# Designing a minibinder against a Pseudomonadota toxin

The target is a toxin from Pseudomonadota: MYATLIELPNFSKYREDYLDDYEYSKLQVLLVNNPTSGDLIQGTGGLRKLRYGDSSRGKGKRGGLRIIYYWWVNAYQIFLFTIYNKNEMTDLNQEQKKKLKELLEDEIKARSKHEKT

The starting minibinder is: EEEEEEEELLGFSRQIEVEISELKDGNYKSKVRYYKNPFSKEPLYEYEKISDDLLEALEEGLYRVNKFKRKEKKLQ

Structure prediction before any mutation:
Amino acid sequence: MYATLIELPNFSKYREDYLDDYEYSKLQVLLVNNPTSGDLIQGTGGLRKLRYGDSSRGKGKRGGLRIIYYWWVNAYQIFLFTIYNKNEMTDLNQEQKKKLKELLEDEIKARSKHEKT
Amino acid sequence: EEEEEEEELLGFSRQIEVEISELKDGNYKSKVRYYKNPFSKEPLYEYEKISDDLLEALEEGLYRVNKFKRKEKKLQ
């Protein structure tokens, strides 16, 4: 089995506020083994939203987490875009979806140039 | 400067590679490699473990990479 986890800057910046190193390792294992577990977000070009930690564990920033990510199946790559909790935001608005879609397109374009098509 | 900006954008994305292989005795070998950016040819950190539990081996390698990455930030 082979997979690559890619942390975009916003995820790297805020991950420690929501998950410690051990808790994060469990999330990483979940995604590597179940990359389609998050729901597709309409209008984003394939981004997914994973609901994580919604059970009776954790309150405040560590409970009810949402992870926005992309699974690039042909490259076995998982792009981690952002993390937040449900109390901070419930739904992405159209402006946020557009910005995330543009960020994804830029990342794919840059990586596709390096693969020599 | 503009050329450095483009590489700097891609270099902000941290990369973790995971590889698992099955050994002849039925154990699993887990390798986790951390790269500061997608242009790095060598990992900043790597960890290897052999275990009879695939998920446990993977989880430990990822935990150690996450810990190394956090300590690296403190040294900067």
């Amino acid at each position: 089995m082979y997979a690559t986890l890619i942390e975009l800057p916003n995820f790297s910046k805020y991950r420690e506020d929501y998950l410690d190193d051990y808790e994060y390792s469990k999330l990483q294992v979940l995604l590597v083994n179940n990359p389609t577990s998050g729901d597709l977000i309409q209008g984003t070009g394939g981004l997914r939203k994973l609901r994580y930690g919604d059970s009776s564990r954790g309150k405040g920033k560590r409970g009810g987490l949402r992870i926005i990510y992309y699974w690039w199946v042909n490259a076995y790559q998982i792009f981690l875009f952002t993390i937040y909790n449900k109390n901070e935001m419930t739904d992405l608005n159209q402006e946020q979806k557009k910005k995330l879609k543009e960020l994804l397109e830029d990342e794919i374009k840059a990586r596709s140039k390096h693969e020599k098509t | 400067e503009e050329e450095e900006e483009e590489e700097e954008l891609l270099g902000f994305s941290r990369q973790i590679e995971v590889e698992i292989s099955e050994l002849k005795d039925g154990n699993y070998k887990s390798k986790v490699r951390y790269y500061k950016n997608p242009f790095s040819k060598e990992p900043l950190y790597e960890y290897e473990k052999i275990s009879d539990d695939l998920l446990e081996a993977l989880e430990e390698g990822l935990y150690r990479v996450n810990k190394f990455k956090r300590k690296e930030k403190k040294l900067q």

Every structure and binding outcome here comes from prediction, and nothing was measured.

## The paired strand and the second helix

How would you characterise the effect of the binder mutations L10->M/I16->H/E19->Y? Predicted binding suffers greatly, so the starting design remains the parent, the best design so far. M10 loses contact with target A110, while Y19 reaches target Y2 and T117. H16 keeps the strand's backbone hydrogen bond to target L5 but presses a polar ring against that leucine, which may be one cause.

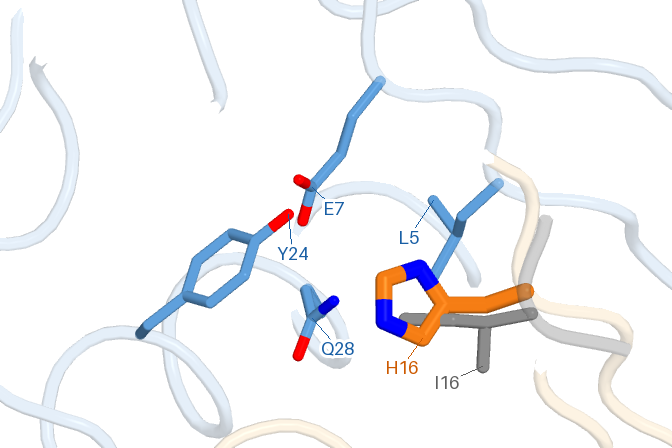
I16->H is shown near target L5, E7, Y24 and Q28, with the old side chain gray, the new one orange and target residues blue. Here and below, any dashes link polar atoms that lie close in one sampled model; only those that persist from model to model count as bonds in the text.

What consequence does R14->W/N66->M have? Predicted binding becomes far weaker, and the binder cannot be placed reliably. In the parent, R14 pairs with the backbone of target E7, and N66, on the second helix, hydrogen-bonds to target Q28 and the D21 backbone. Methionine cannot replace those amide bonds, though tryptophan may share the blame.

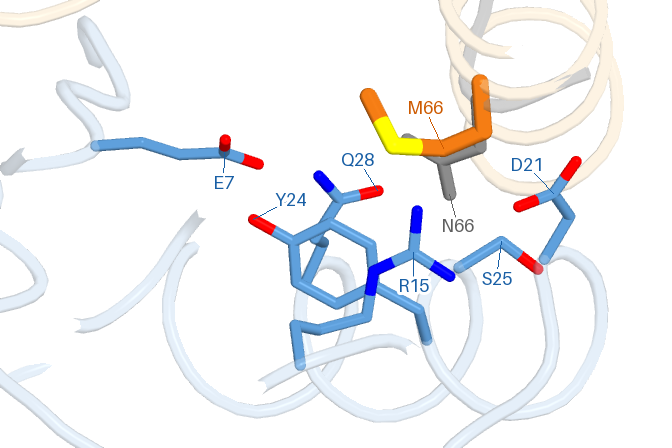
N66->M is shown with target D21, Y24, S25 and Q28.

Does E17->Y/L62->Y/Y63->F improve recognition of the target? No, modelled recognition worsens sharply. Position 17 loses its hydrogen bond to target Y2, while F63 still lies against target D21 and Y22. The bulkier Y62 adds target L5, V29 and V32, so touching more residues need not mean fitting better.

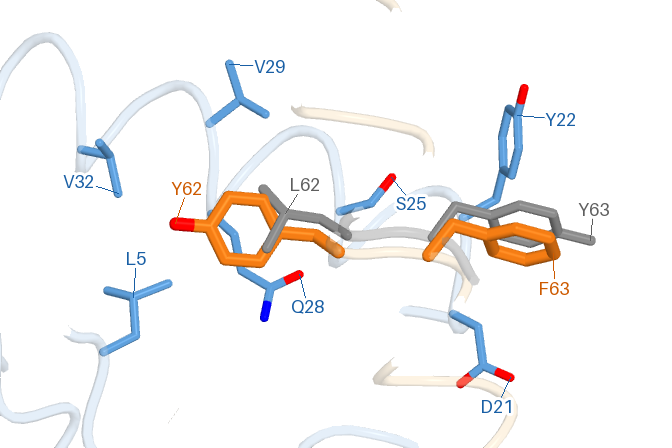
L62->Y/Y63->F is shown with target D21, Y22, S25, Q28 and V29.

How does L10->I/E59->P/R70->E affect binding? It is predicted to be essentially unaltered, so the parent stays. I10 shifts from target A110 to L103, and P59 gives up a salt bridge to target K26. E70 trades a bridge with target D21 for one with R15, but sits near the acidic E16 and D21, so gains and losses may cancel.

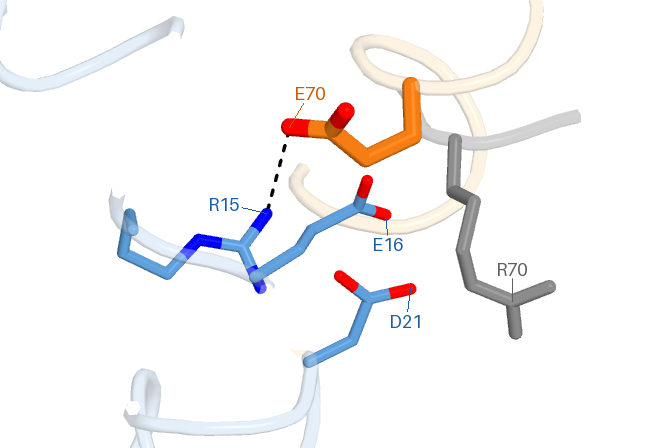
R70->E is shown with target R15, E16 and D21.

What follows from L10->N/E59->Q? Little, as computed binding is about the same. N10 leaves the target, and Q59 replaces the bridge to target K26 with a hydrogen bond to S25, apparently a fair exchange.

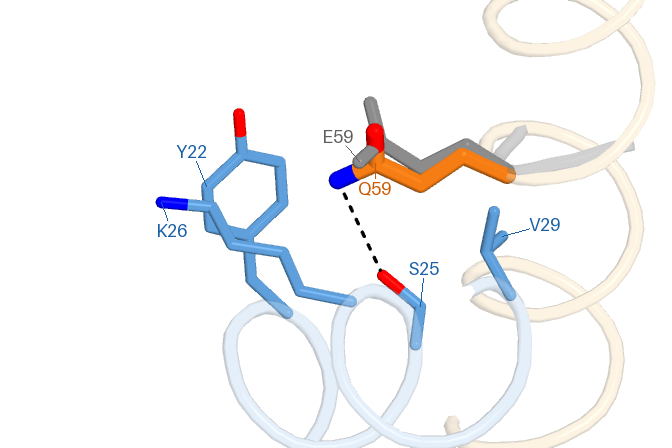
E59->Q is shown with target Y22, S25, K26 and V29.

Does S13->D/I16->L/F39->E confer better recognition? No, predicted recognition is unaffected. In the binder's loops, D13 only grazes target R111, and E39 loses the contact with target H114. L16 keeps its backbone bond and rests against target L5, which suggests that another aliphatic side chain suits this spot.

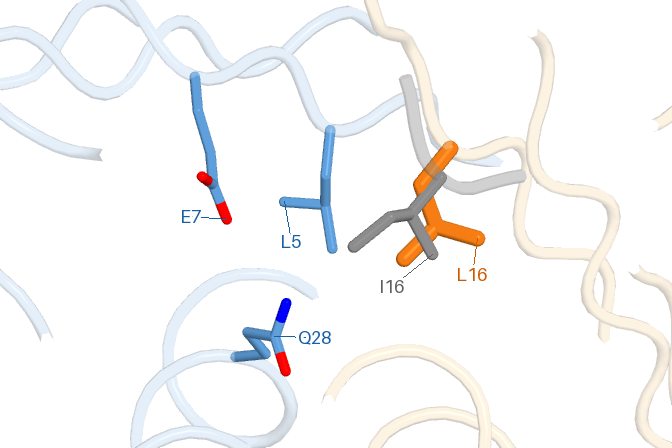
I16->L is shown with target L5, E7 and Q28.

How would you describe the effect of R14->Q/Q15->E/L62->S? Modelled binding hardly moves. Q14 preserves the backbone bond to target E7, and E15 swaps contact with target T4 for a salt bridge to R111. S62 still meets target S25 and Q28, so bulk seems unnecessary there.

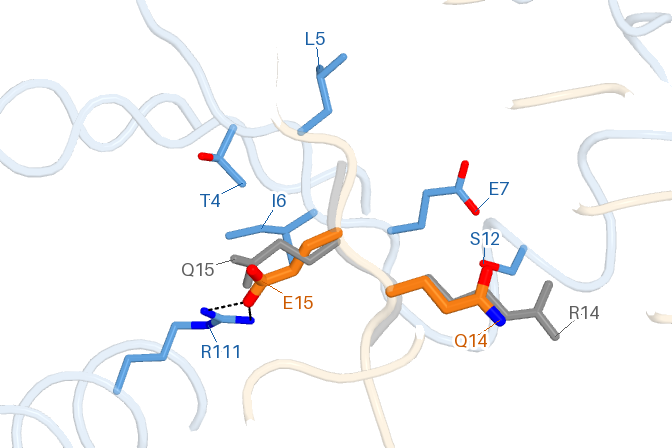
R14->Q/Q15->E is shown with target T4, E7 and R111.

What does R14->N/N66->L do to binding? It is predicted to weaken. N14 loses the backbone bond to target E7. L66 sits among target D21, Y24 and S25 without asparagine's hydrogen bonds. Both hydrophobic replacements at 66 accompany losses, suggesting a need for polar bonds, though neither is tested alone.

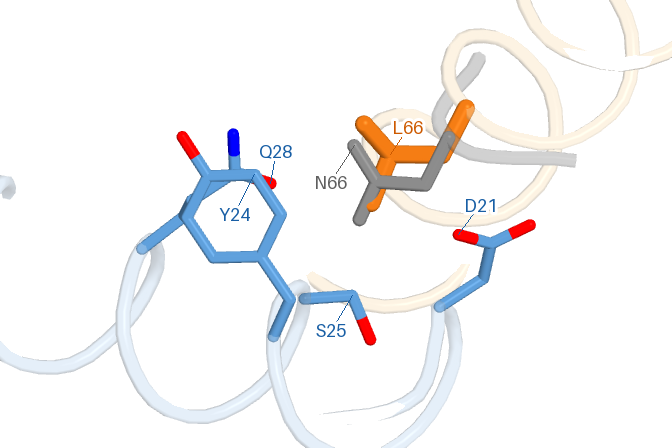
N66->L is shown with target D21, Y24, S25 and Q28.

Is the target better recognised after E17->F/E59->L/K67->H? No, computed recognition worsens. F17 touches target Y2 without hydrogen-bonding, L59 touches target K26 without a salt bridge, and H67 stays peripheral. Replacing polar partners with purely greasy ones may be the cost.

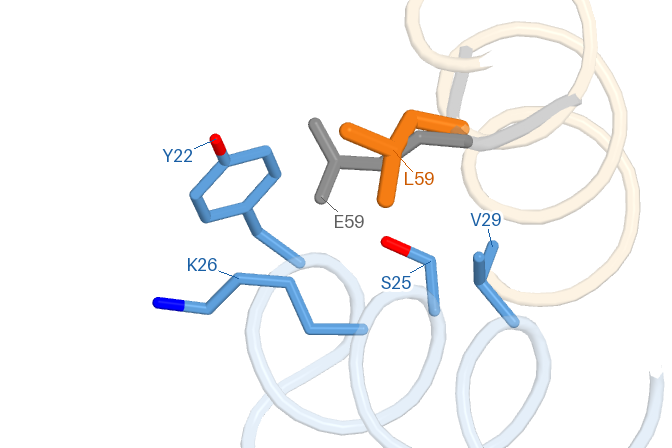
E59->L is shown with target Y22, S25, K26 and V29.

## The first helix, the loops and their neighbours

What is the effect of E3->K/S13->E/V18->I? Predicted binding improves, and this design becomes the parent. E13 settles against target I6, L8 and P9, which serine only brushed. I18 keeps its backbone bond to target A3 and now reaches the hydrophobic L5. K3 makes no lasting contact, so the two longer side chains at 13 and 18 are the likelier contributors.

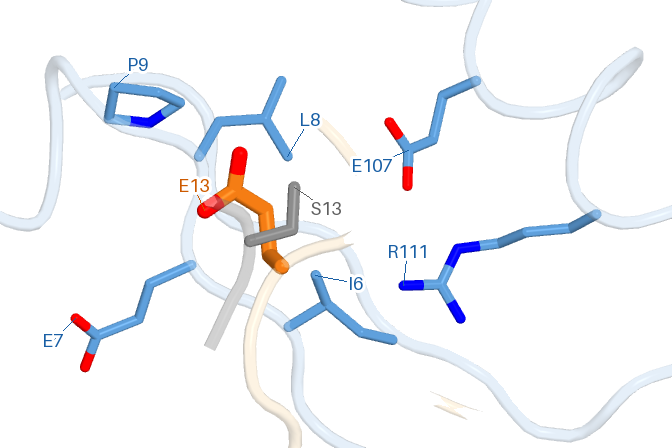
S13->E is shown with target I6, L8, P9 and R111.

What consequence does E6->Y/L9->M have? Binding is predicted to strengthen, and both mutations are carried forward. Neither residue, on the first helix, touches the target steadily, so their own contacts do not explain the gain. Nearby, binder L10 now meets target D106 and E107, and the backbone of binder G11 bonds to E107, perhaps because the helix shifts.

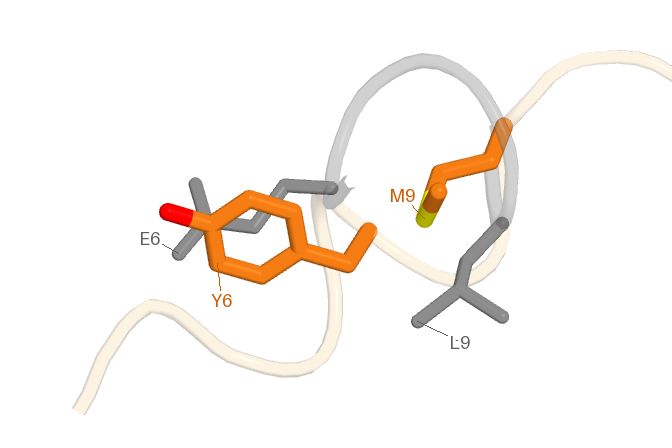
E6->Y/L9->M is shown with no target residue close enough to draw.

Does E19->G/E59->W/Y63->W improve recognition? No, modelled recognition is far worse. W59 bonds to target S25 but loses the K26 bridge, while W63 keeps tyrosine's partners. Binder G11 loses its bonds to target E107 and H114. Glycine may loosen the strand, and two tryptophans may crowd the second helix's contact face.

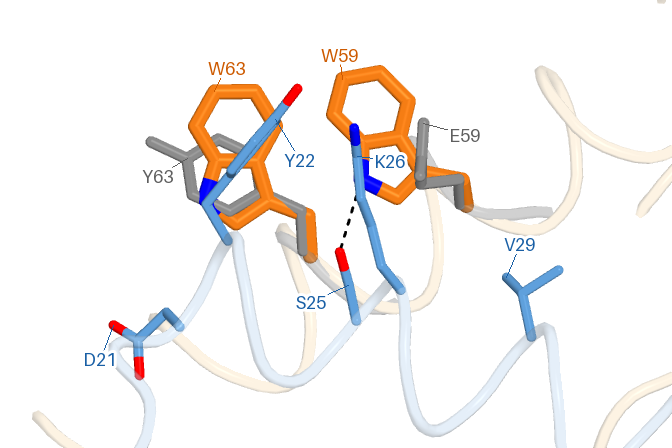
E59->W/Y63->W is shown with target D21, Y22, S25, K26 and V29.

How does binding respond to E13->S/I18->V/P38->E? It suffers in the prediction. S13 gives up the parent's contact with target I6 and its salt bridge to R111, and V18 no longer reaches target L5. E38 forms its own bridge to R111, but beside the target's acidic E107. Since two earlier mutations are undone, the result supports keeping E13 and I18 together.

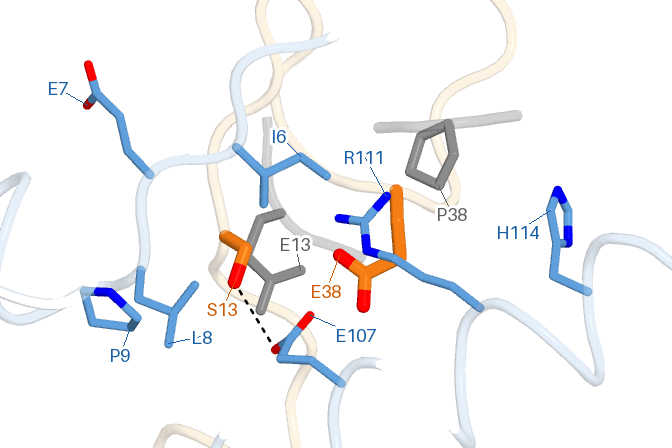
E13->S/P38->E is shown with target I6, E107 and R111.

## Both helices and the strand

What comes of R14->K/E59->Q/K69->M? Computed binding becomes stronger, giving a new parent. K14 restores the backbone bond to target E7, Q59 bonds to target S25, and M69 gives up a salt bridge to E7. Binder Y6 now lies against target K109, A110 and K113. Q59 also appeared in a neutral trial, so the credit cannot simply go to it.

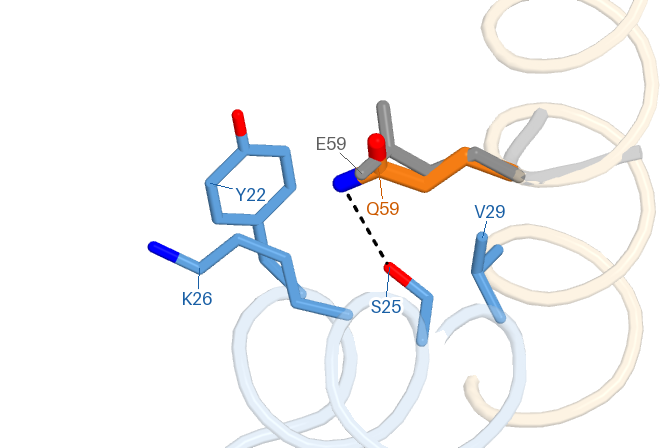
E59->Q is shown beside target Y22, S25, K26 and V29.

Does Y6->W/L10->D/R70->F confer improved recognition? No, predicted recognition worsens. W6 moves to target T82 and L100, and D10 loses leucine's hold on target A110, R111 and H114, suggesting that the first helix is displaced. F70 also cannot keep the bridge to target D21.

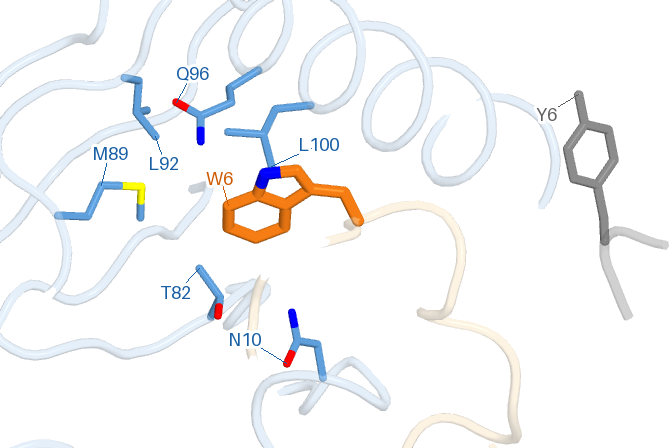
Y6->W is shown near target T82 and L100, with the old binder laid onto the new pose.

How would you characterise L10->I/E19->M/L62->E? Modelled binding suffers greatly, and the binder docks differently. I10 moves to target F81, L100 and L103, and M19 meets target T4. E62 leaves target S25 and Q28 for a bridge with R15, close to the acidic E7 and D21. Since serine was tolerated at 62, charge is a likelier problem there than lost bulk.

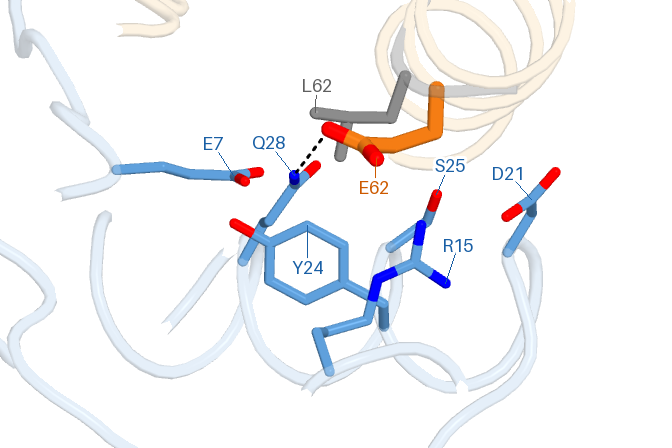
L62->E is shown near target E7, R15, D21 and Y24, with the old binder laid onto the new pose.

What consequence does K67->A/R70->M have? Essentially none for predicted binding, and the parent stays. Position 67 remains marginal, while M70 keeps contact with target E16 and loses the D21 salt bridge, which therefore seems dispensable.

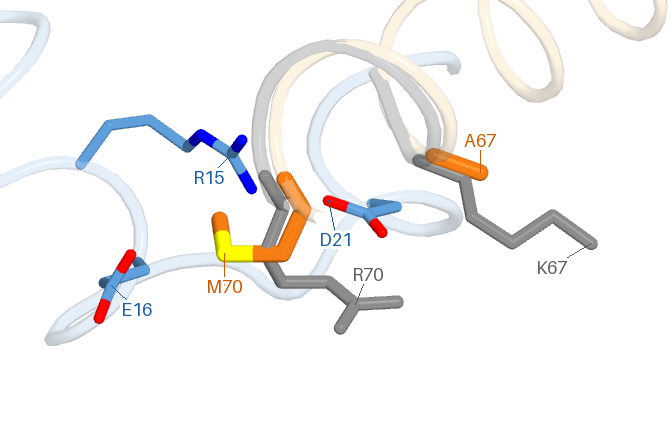
K67->A/R70->M is shown with target R15, E16 and D21.

Does K36->H/F68->V help recognition? No, computed recognition is about the same. Neither position has a lasting target contact before or after. Binder E17 loses its hydrogen bond to target Y2, so that bond alone probably does not explain the earlier losses with aromatics at 17.

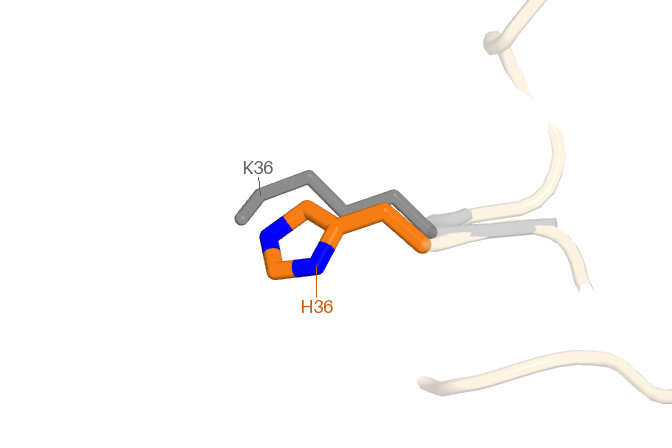
K36->H is shown with no target residue near enough to draw.

What effect does K14->Y/I18->S/K67->R have? Predicted binding suffers greatly. Y14 and S18 keep their backbone bonds, and R67 stays peripheral. S18 adds a hydrogen bond to target A3 but loses contact with L5, while binder Y6 comes off target K109, A110 and K113. Strand pairing alone is apparently not enough.

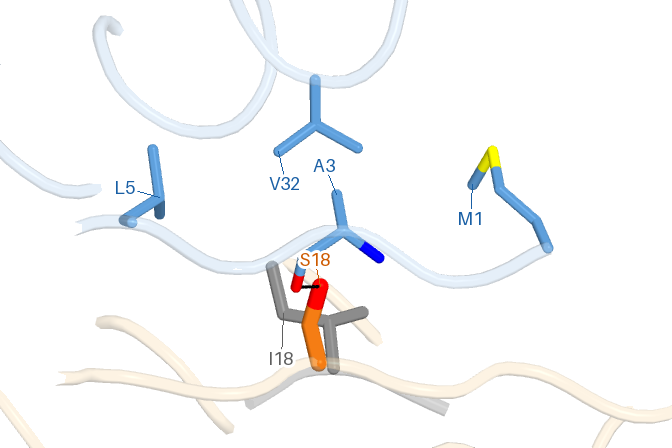
I18->S is shown with target M1, A3, L5 and V32.

## The whole interface

The best design carries E3->K/E6->Y/L9->M/S13->E/R14->K/V18->I/E59->Q/K69->M. It is predicted to bind far better than the start, with a confidently modelled interface.

Its sequence is: EEKEEYEEMLGFEKQIEIEISELKDGNYKSKVRYYKNPFSKEPLYEYEKISDDLLEALQEGLYRVNKFMRKEKKLQ

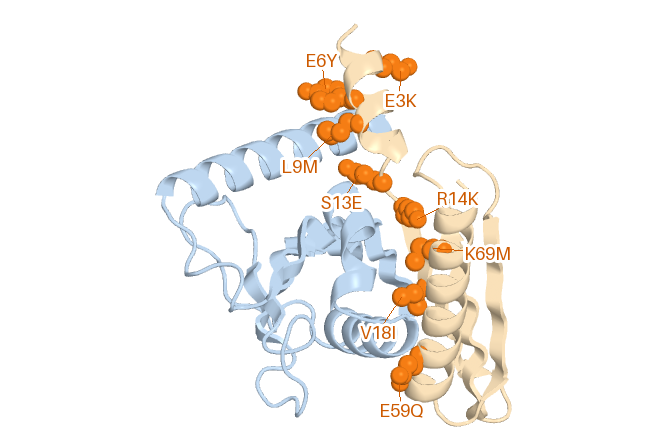
The final complex is shown with the target pale blue, the binder pale orange and the side chains that differ from the start as orange spheres.

So what does this target want? Mutations came in groups, so each preference is an inference. The predictions favor a strand whose positions 14, 16, 18 and 20 pair with the backbone of target E7, L5, A3 and M1. Lysine or glutamine suits 14, an aliphatic residue suits 16, and isoleucine at 18 reaches target L5. Beside the strand, they favor glutamate at 13, against target I6 and R111, and tyrosine at 6 with leucine at 10, against the target helix around A110.

On the second helix, the predictions favor keeping the hydrogen-bonding N66 and the aromatic Y63, with a modest, uncharged residue at 62. Glutamine works at 59, and the salt bridges from 59, 69 and 70 appear replaceable. The predictions weigh against aromatics at 14 or 17, serine at 18, large hydrophobic residues at 59, tyrosine or glutamate at 62, and hydrophobic residues at 66. They also favor leaving binder E19 alone: every replacement came with a large loss, although its sparse contacts do not say why.